The starting design was a 94-residue helical minibinder that sat mainly against loops of ChrR, an anti-sigma factor from Pseudomonadota. All structures and binding effects described here were computed, not measured.

Target sequence: MSEMFEVADNVDVLKLPVAESLILKSREMPWQHSDAPGFWVKPLVEDECQGIRTWLMKVDAGAFSEMHGHRQYEQIYVLEGSFYDQDNVYGPGDFIVRAPGALHTAGSEEGALVLLFYSSKANAG

Starting design: QETLQERLIKVIERLLRRPKHKPVSLGELSDEVEEKLRKLAQEYLESKERAIEAWLKYDSGEGSEEAYEKAAAEYGEKHKKLKEYADEEYEKHQ

The predicted pose of the binder on its target:
Amino acid sequence: MSEMFEVADNVDVLKLPVAESLILKSREMPWQHSDAPGFWVKPLVEDECQGIRTWLMKVDAGAFSEMHGHRQYEQIYVLEGSFYDQDNVYGPGDFIVRAPGALHTAGSEEGALVLLFYSSKANAG
Amino acid sequence: QETLQERLIKVIERLLRRPKHKPVSLGELSDEVEEKLRKLAQEYLESKERAIEAWLKYDSGEGSEEAYEKAAAEYGEKHKKLKEYADEEYEKHQ
Repeated sequence: MSEMFEVADNVDVLKLPVAESLILKSREMPWQHSDAPGFWVKPLVEDECQGIRTWLMKVDAGAFSEMHGHRQYEQIYVLEGSFYDQDNVYGPGDFIVRAPGALHTAGSEEGALVLLFYSSKANAG
Repeated sequence: QETLQERLIKVIERLLRRPKHKPVSLGELSDEVEEKLRKLAQEYLESKERAIEAWLKYDSGEGSEEAYEKAAAEYGEKHKKLKEYADEEYEKHQ
């Protein structure tokens, strides 16, 4: 018979939906180690075809990542703690937008939790 | 209008400041240490400007990816040298 509309918790990274809404219970996901020591991620949305990534990132106290850049726009919302780059320190509620190719360091003295959004430039402009 | 010297001071002061800890002021540094920090900060700022220019040229199709990658690496190296020296001096003054 038709399945009832019970929302099952999804703990795997999401692709962008075509027609429906999806739910991810990130609290039930394990933290994954990133390439940078002390930077842990939970991939929430990853859709290469649409050029979209959304990650939750935890930064350990004292972690530091050397200068780097991305070919995508990077948007960062600070949820907890403090987060710094080569020029600024950010606290909860602060929002950062980085242009493609904008080089930056990343680190945290006390630890941080942030949301990261990556999006590709539009072909038309 | 912000002068080069004012920009250098801002860069250095940010590197000598730690949240929830006592910052190190420029007045606490020897003339030799301050002079080296200013030199490294100027090299850092110049490399940053070159990296931005190289990116804009590459993004517009007027420059190569290789030129951008070289400028980006130089910027990262200048930042690393400045930060390592600033960190050493910060710790000495704690």

Binder helix 3 laid Ala72, Tyr75, His79 and Lys83 along a patch that included target Phe64, Met67 and Leu103. Helix 2 placed Trp55 against target Pro100 and Gly101, while Arg14 of helix 1 reached target Asp87. The loop after helix 1 faced target Glu109 and Glu110. Each variant was made from the working design, the best one so far, and compared with it.

Arg14→Lys/Lys80→His was predicted to leave binding about the same. Lys14 kept the hydrogen bond to the backbone of target Asp87, trading packing on that residue for a hydrogen bond to target Asn88. On helix 3, His80 gave up only a glancing contact with target Glu66.

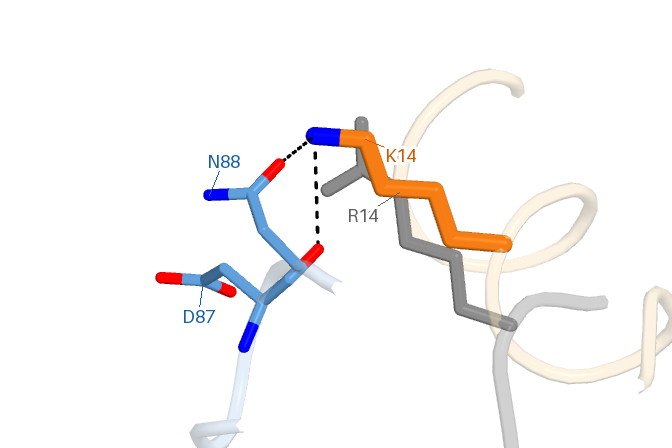
Arg14→Lys beside target Asp87 and Asn88, with the old side chain gray, the new one orange and target residues blue. Each close-up shows one of several predicted models, with close polar atoms joined by dashes; only those that persist from model to model count as bonds in the text.

Tyr58→Arg was predicted to weaken binding. This helix 2 tyrosine had rested against target Arg71 and hydrogen-bonded to it. The variant could not be placed reliably, but repulsion between two arginines was a plausible cause.

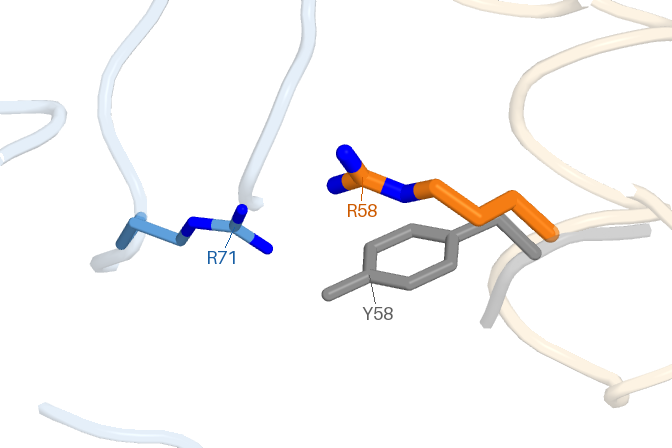
Tyr58→Arg with target Arg71.

Asp59→Leu/Tyr68→His weakened predicted binding. Asp59 on helix 2 had formed a salt bridge with target Lys121, and Tyr68 on helix 3 a hydrogen bond to the backbone of target Gly101. Leucine lacks the charge and histidine has less reach, so either might have contributed, although the new geometry was uncertain.

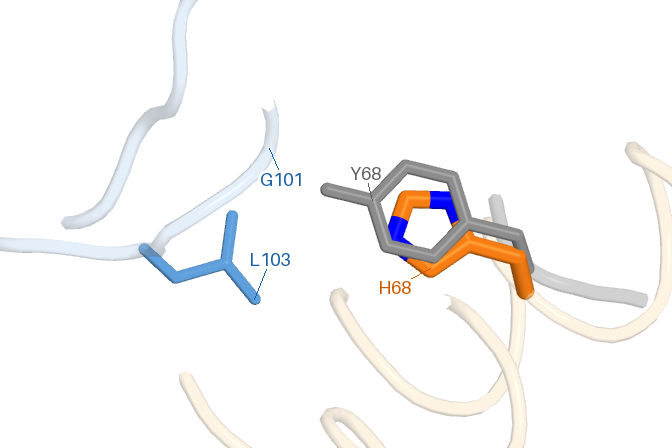
Tyr68→His near target Gly101 and Leu103.

With Glu69→Asp, predicted binding hardly moved. Neither acid made a lasting target contact from this helix 3 position, and the loss of packing between binder His79 and target Thr105 carried no evident cost.

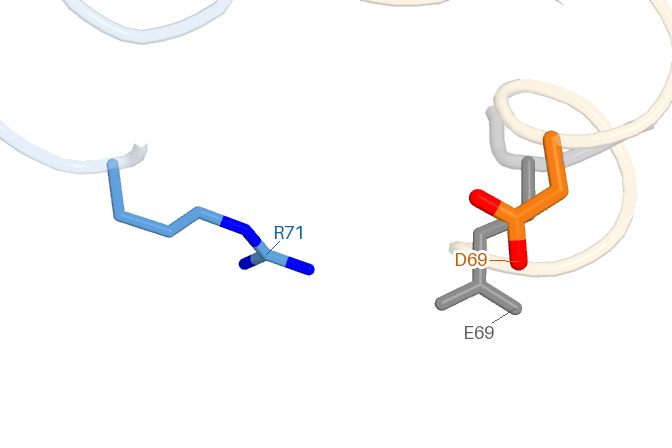
Glu69→Asp with target Arg71.

His21→Arg/His79→Lys was predicted to weaken binding greatly, and gave no dependable model of the complex. Loop residue His21 had hydrogen-bonded to target Glu109, while His79 had nestled among target Met67, Gln86 and Thr105. A flexible, charged lysine may have fitted that site poorly, though the two effects were not separated.

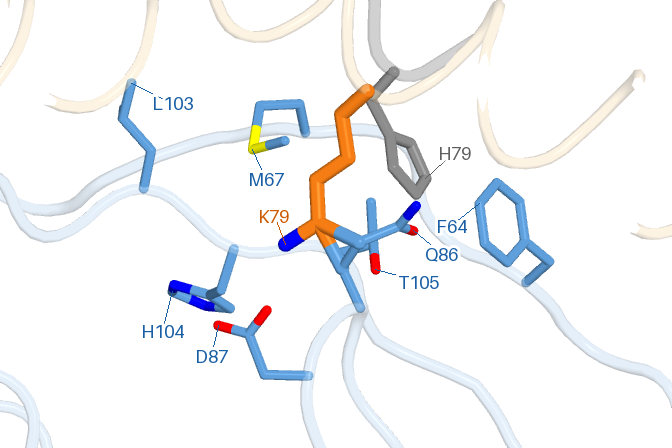
His79→Lys among target residues including Met67, Gln86 and Thr105.

For Trp55→Phe/His79→Tyr, the prediction was weaker binding. Phenylalanine cannot reproduce the hydrogen bond from the tryptophan to the backbone of target Pro100, and tyrosine may have been too large for the site beside target Met67. Without a trustworthy structure, both explanations remained inferences.

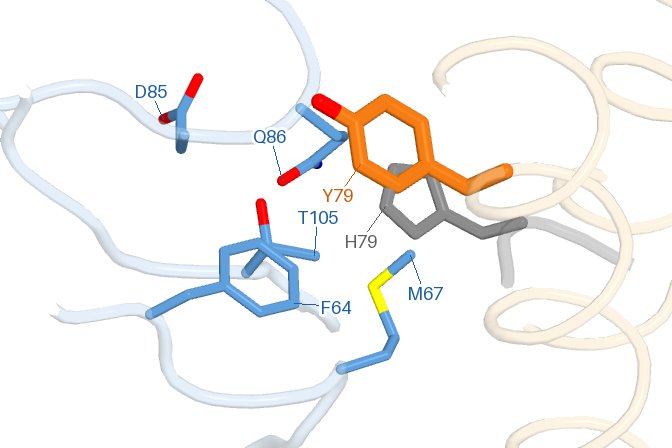
His79→Tyr near target Met67, Gln86 and Thr105.

Tyr68→Thr/Tyr75→Met was predicted to weaken binding. Tyr75 had covered target Met67 and Leu103 and hydrogen-bonded to target Gln86, while Tyr68 had reached target Gly101. Removing both rings probably left helix 3 with less surface to offer, but its new placement was unresolved.

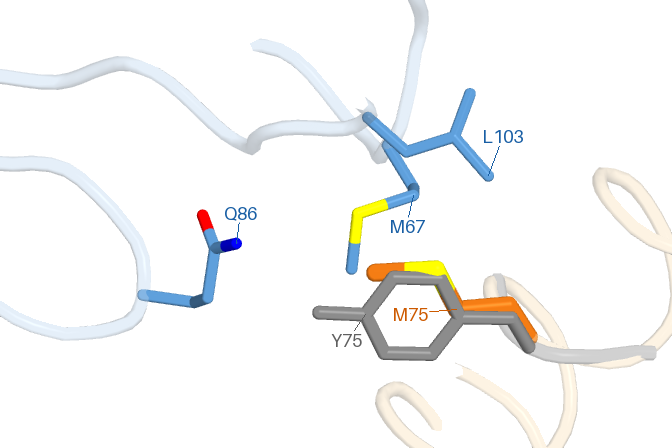
Tyr75→Met with target Met67, Gln86 and Leu103.

Asp59→Glu made little difference to computed binding. The longer acid retained the salt bridge with target Lys121, suggesting that this pairing could absorb an extra methylene group.

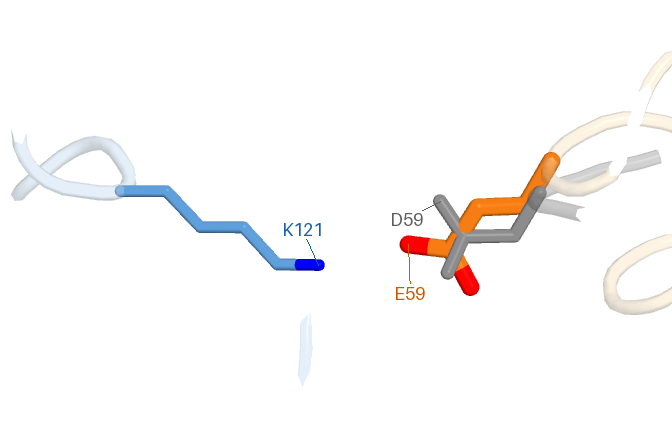
Asp59→Glu beside target Lys121.

Lys20→Leu was predicted to preserve binding. The binder loop lost its salt bridge with target Glu110, and the leucine only grazed target Glu109, while binder Trp55 gained packing against target Arg71. The bridge either contributed little or had its loss offset.

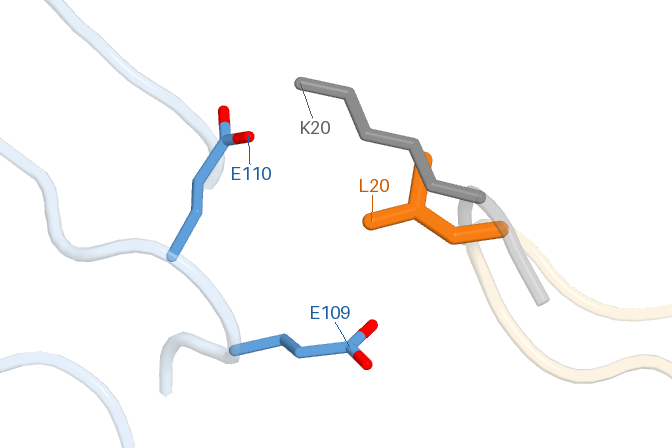
Lys20→Leu near target Glu109 and Glu110.

Lys83→Tyr weakened modelled binding. The helix 3 lysine had lain against target Phe64, presumably through its hydrocarbon stem. A rigid ring may not have fitted the same space, although no reliable arrangement emerged to show this.

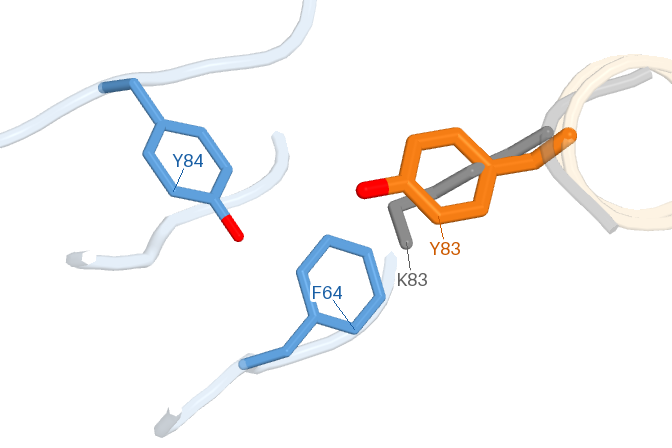
Lys83→Tyr with target Phe64 and Tyr84.

After Pro19→Arg/His21→Lys, predicted binding was essentially unchanged. In the loop, Arg19 met target Ser82 and formed a salt bridge with target Glu110, whereas Lys21 lost the hydrogen bond to target Glu109. Binder Arg14 also gained a salt bridge with target Asp87. The added charge pairs brought no net benefit, perhaps because water competes well for such groups.

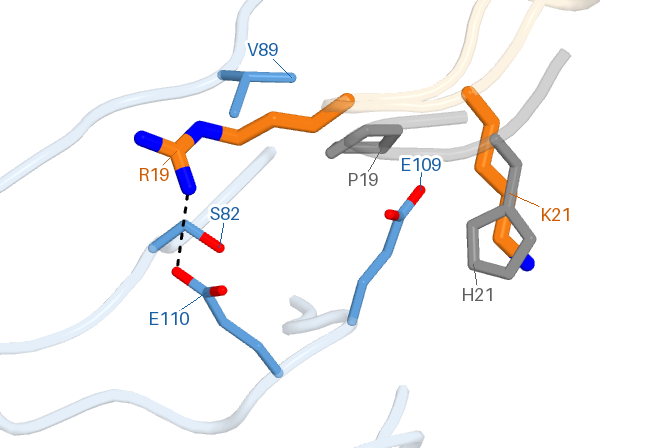
Pro19→Arg/His21→Lys near target Ser82, Val89, Glu109 and Glu110.

His21→Arg/Lys48→Ala was predicted to weaken binding. Alanine removed the helix 2 charge that had paired with target Asp87. That loss was a reasonable suspect, but the histidine bonded to target Glu109 was also replaced, and the complex was poorly defined.

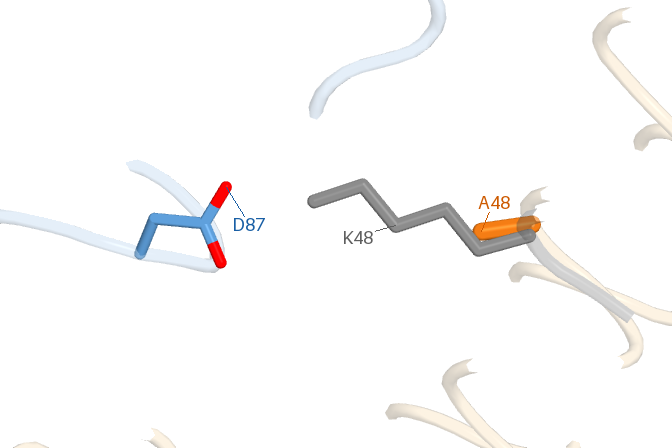
Lys48→Ala beside target Asp87.

With His21→Arg/Gly76→Leu, binding was expected to weaken. Gly76 on helix 3 had just brushed target Met67, and a bulky leucine might have crowded that surface. The new contacts were uncertain, and a cost from Arg21 could not be excluded.

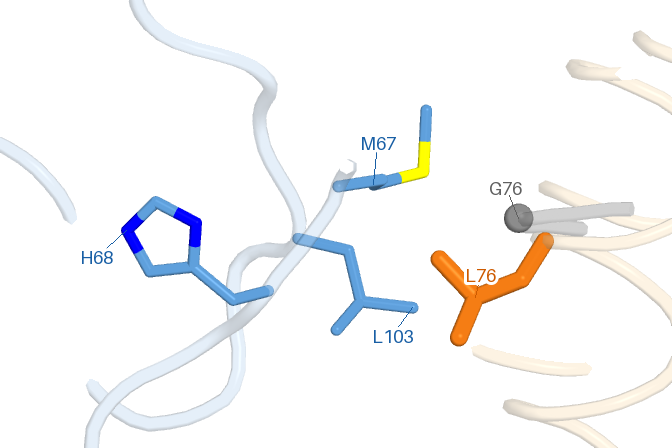
Gly76→Leu near target Met67, His68 and Leu103.

Arg14→His was predicted to strengthen binding and entered the working design. Whereas arginine had engaged target Asp87 alone, histidine hydrogen-bonded to the backbone of target Asp85 and Gln86 and lay against target Asp87 and Asn88. The compact ring appeared to match this loop better than arginine or lysine. Elsewhere, binder Pro19 and Trp55 gained packing with target Glu109 and Arg71, respectively, and binder Tyr75 lost its hydrogen bond to target Gln86.

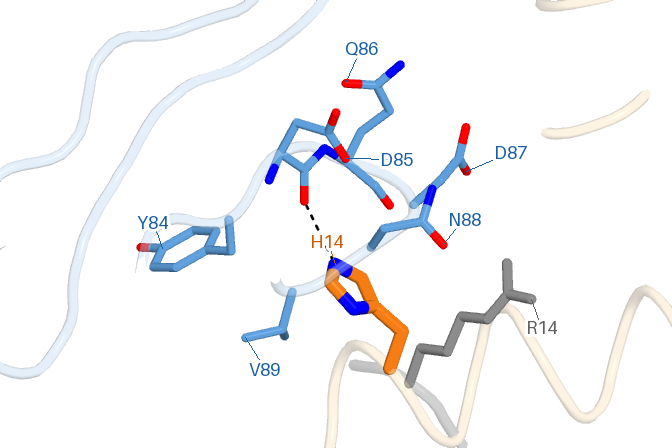
Arg14→His alongside target residues Tyr84 to Val89.

Lys48→Arg/Glu65→Asp strengthened predicted binding, and both mutations were carried forward with His14. Arg48 kept the salt bridge with target Asp87, and Asp65 on helix 3 kept the one with target Arg71, which now also paired with binder Glu69. Binder Arg18 lost a salt bridge with target Glu109, and Pro19 its packing there. Better geometry of the charge pairs might have explained the gain, but neither mutation could be credited alone.

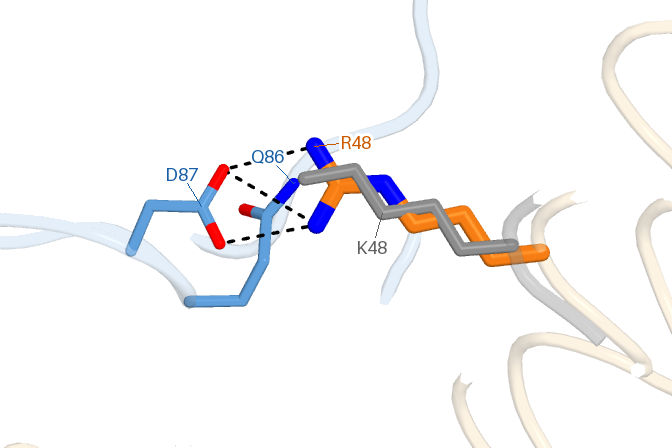
Lys48→Arg with target Gln86 and Asp87.

Glu69→Asp/Lys80→Leu had no appreciable effect on predicted binding. In the working design, Glu69 and Lys80 had formed salt bridges with target Arg71 and Glu66. Both disappeared, leaving Leu80 in faint contact with target Phe64 and Glu66, while binder Tyr58 regained packing against target Arg71. Neither bridge seemed essential.

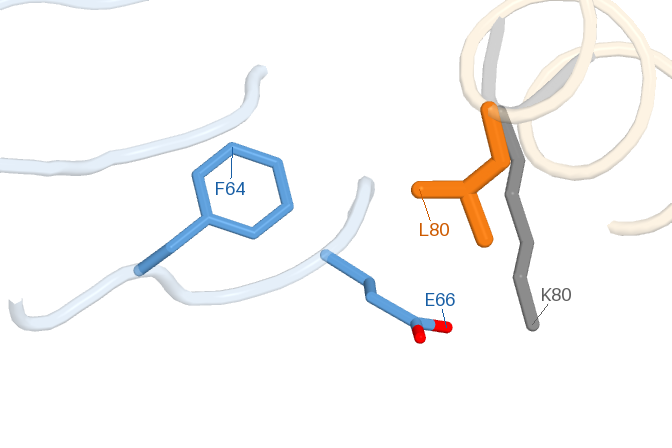
Lys80→Leu near target Phe64 and Glu66.

Gly76→Ala/Lys83→Arg was predicted to leave binding level and was not retained. Ala76 settled against target Met67, and Arg83 stayed on target Phe64 while adding a salt bridge with target Glu66. Binder Pro19 also regained packing with target Glu109. The contacts did not explain the absence of a gain.

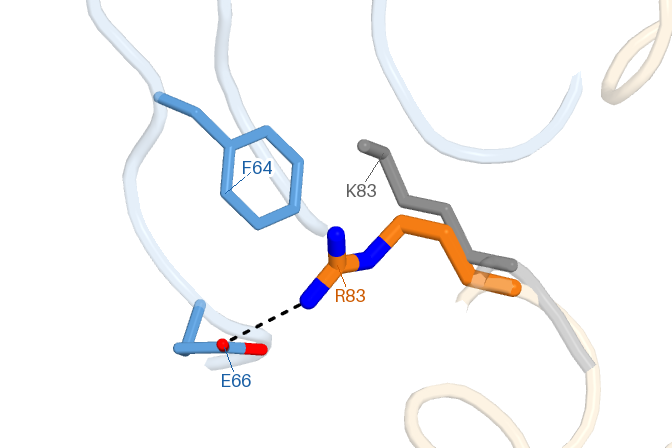
Lys83→Arg with target Phe64 and Glu66.

Trp55→Tyr/His79→Lys sharply weakened computed binding, and the binder's position became uncertain. Trp55 had spanned target Arg71, Pro100 and Gly101, and His79 had rested on target Met67 and Thr105. Both variants containing Lys79 suffered large losses, which implicated that mutation without isolating it.

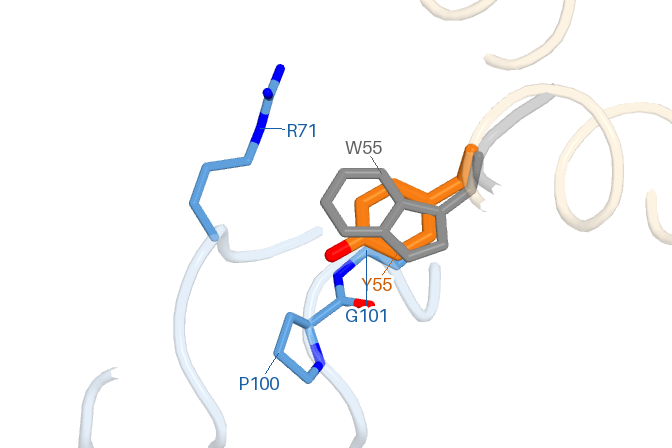
Trp55→Tyr, laid onto the earlier design's pose, with target Arg71, Pro100 and Gly101.

Pro19→Val/Tyr58→Phe was predicted to strengthen binding greatly, and both mutations were kept. Proline had only skimmed target Val89 and Glu109, whereas valine packed against the glutamate and made a backbone hydrogen bond to it, plausibly through the amide hydrogen that proline lacks. Phe58 lost the hydrogen bond to target Arg71 and retained only marginal contact. The new loop contacts offered the more obvious explanation, but neither mutation was tested alone.

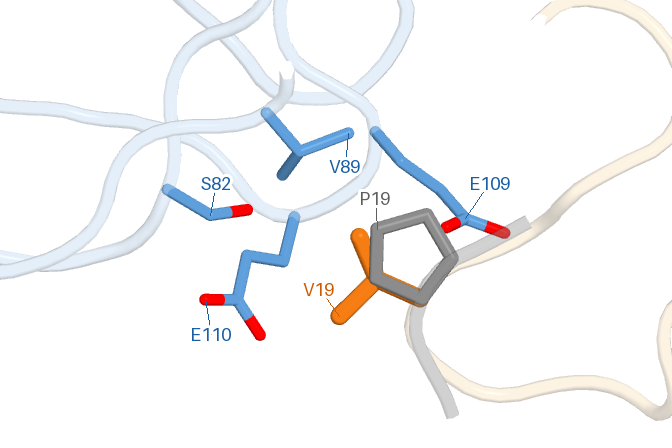
Pro19→Val near target Ser82, Val89, Glu109 and Glu110.

The best design overall carried Arg14→His/Pro19→Val/Lys48→Arg/Tyr58→Phe/Glu65→Asp. It was predicted to bind far more strongly than the starting design, with a confidently modelled interface.

Final design: QETLQERLIKVIEHLLRRVKHKPVSLGELSDEVEEKLRKLAQEYLESRERAIEAWLKFDSGEGSDEAYEKAAAEYGEKHKKLKEYADEEYEKHQ

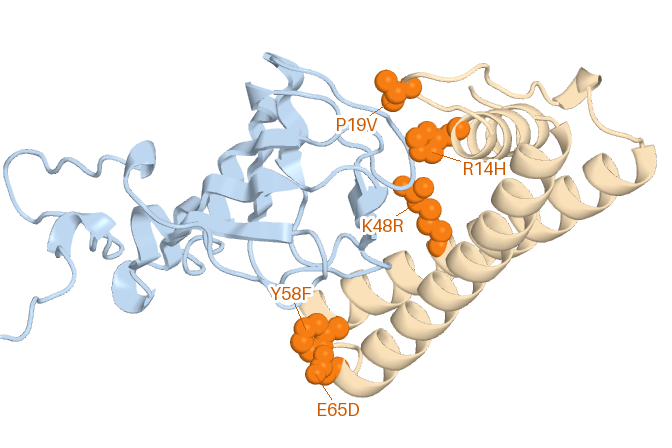
The final complex, with the target pale blue, the binder pale orange and side chains that differ from the start as orange spheres.

Overall, the predictions favored a binder that combined ring packing with hydrogen bonds to the target backbone. Binder Trp55 and Tyr68 served target Pro100 and Gly101, while Ala72, Tyr75 and His79 covered target Met67 and Leu103. Histidine at binder position 14, against target Asp85 to Asn88, was the only gain traced to a single mutation. Val19, reaching target Glu109, was favored together with Phe58. Complementary charges completed the interface: Arg48 and Asp65, favored as a pair, faced target Asp87 and Arg71, and either acid at binder position 59 suited target Lys121. Lysine or arginine at binder position 83 was compatible with target Phe64, as was glycine or alanine at position 76 with target Met67.

The predictions disfavored Arg58 and Tyr83 in the binder individually. Paired mutations also argued against replacing Trp55, Tyr68, Tyr75 or His79, especially the last with lysine, and against removing the charge at 48 or 59, placing leucine at 76 or introducing Arg21. Salt bridges from binder positions 19, 20, 69, 80 and 83 could be added or lost with little change in predicted binding, so extra charge pairs alone were a poor guide to a better design.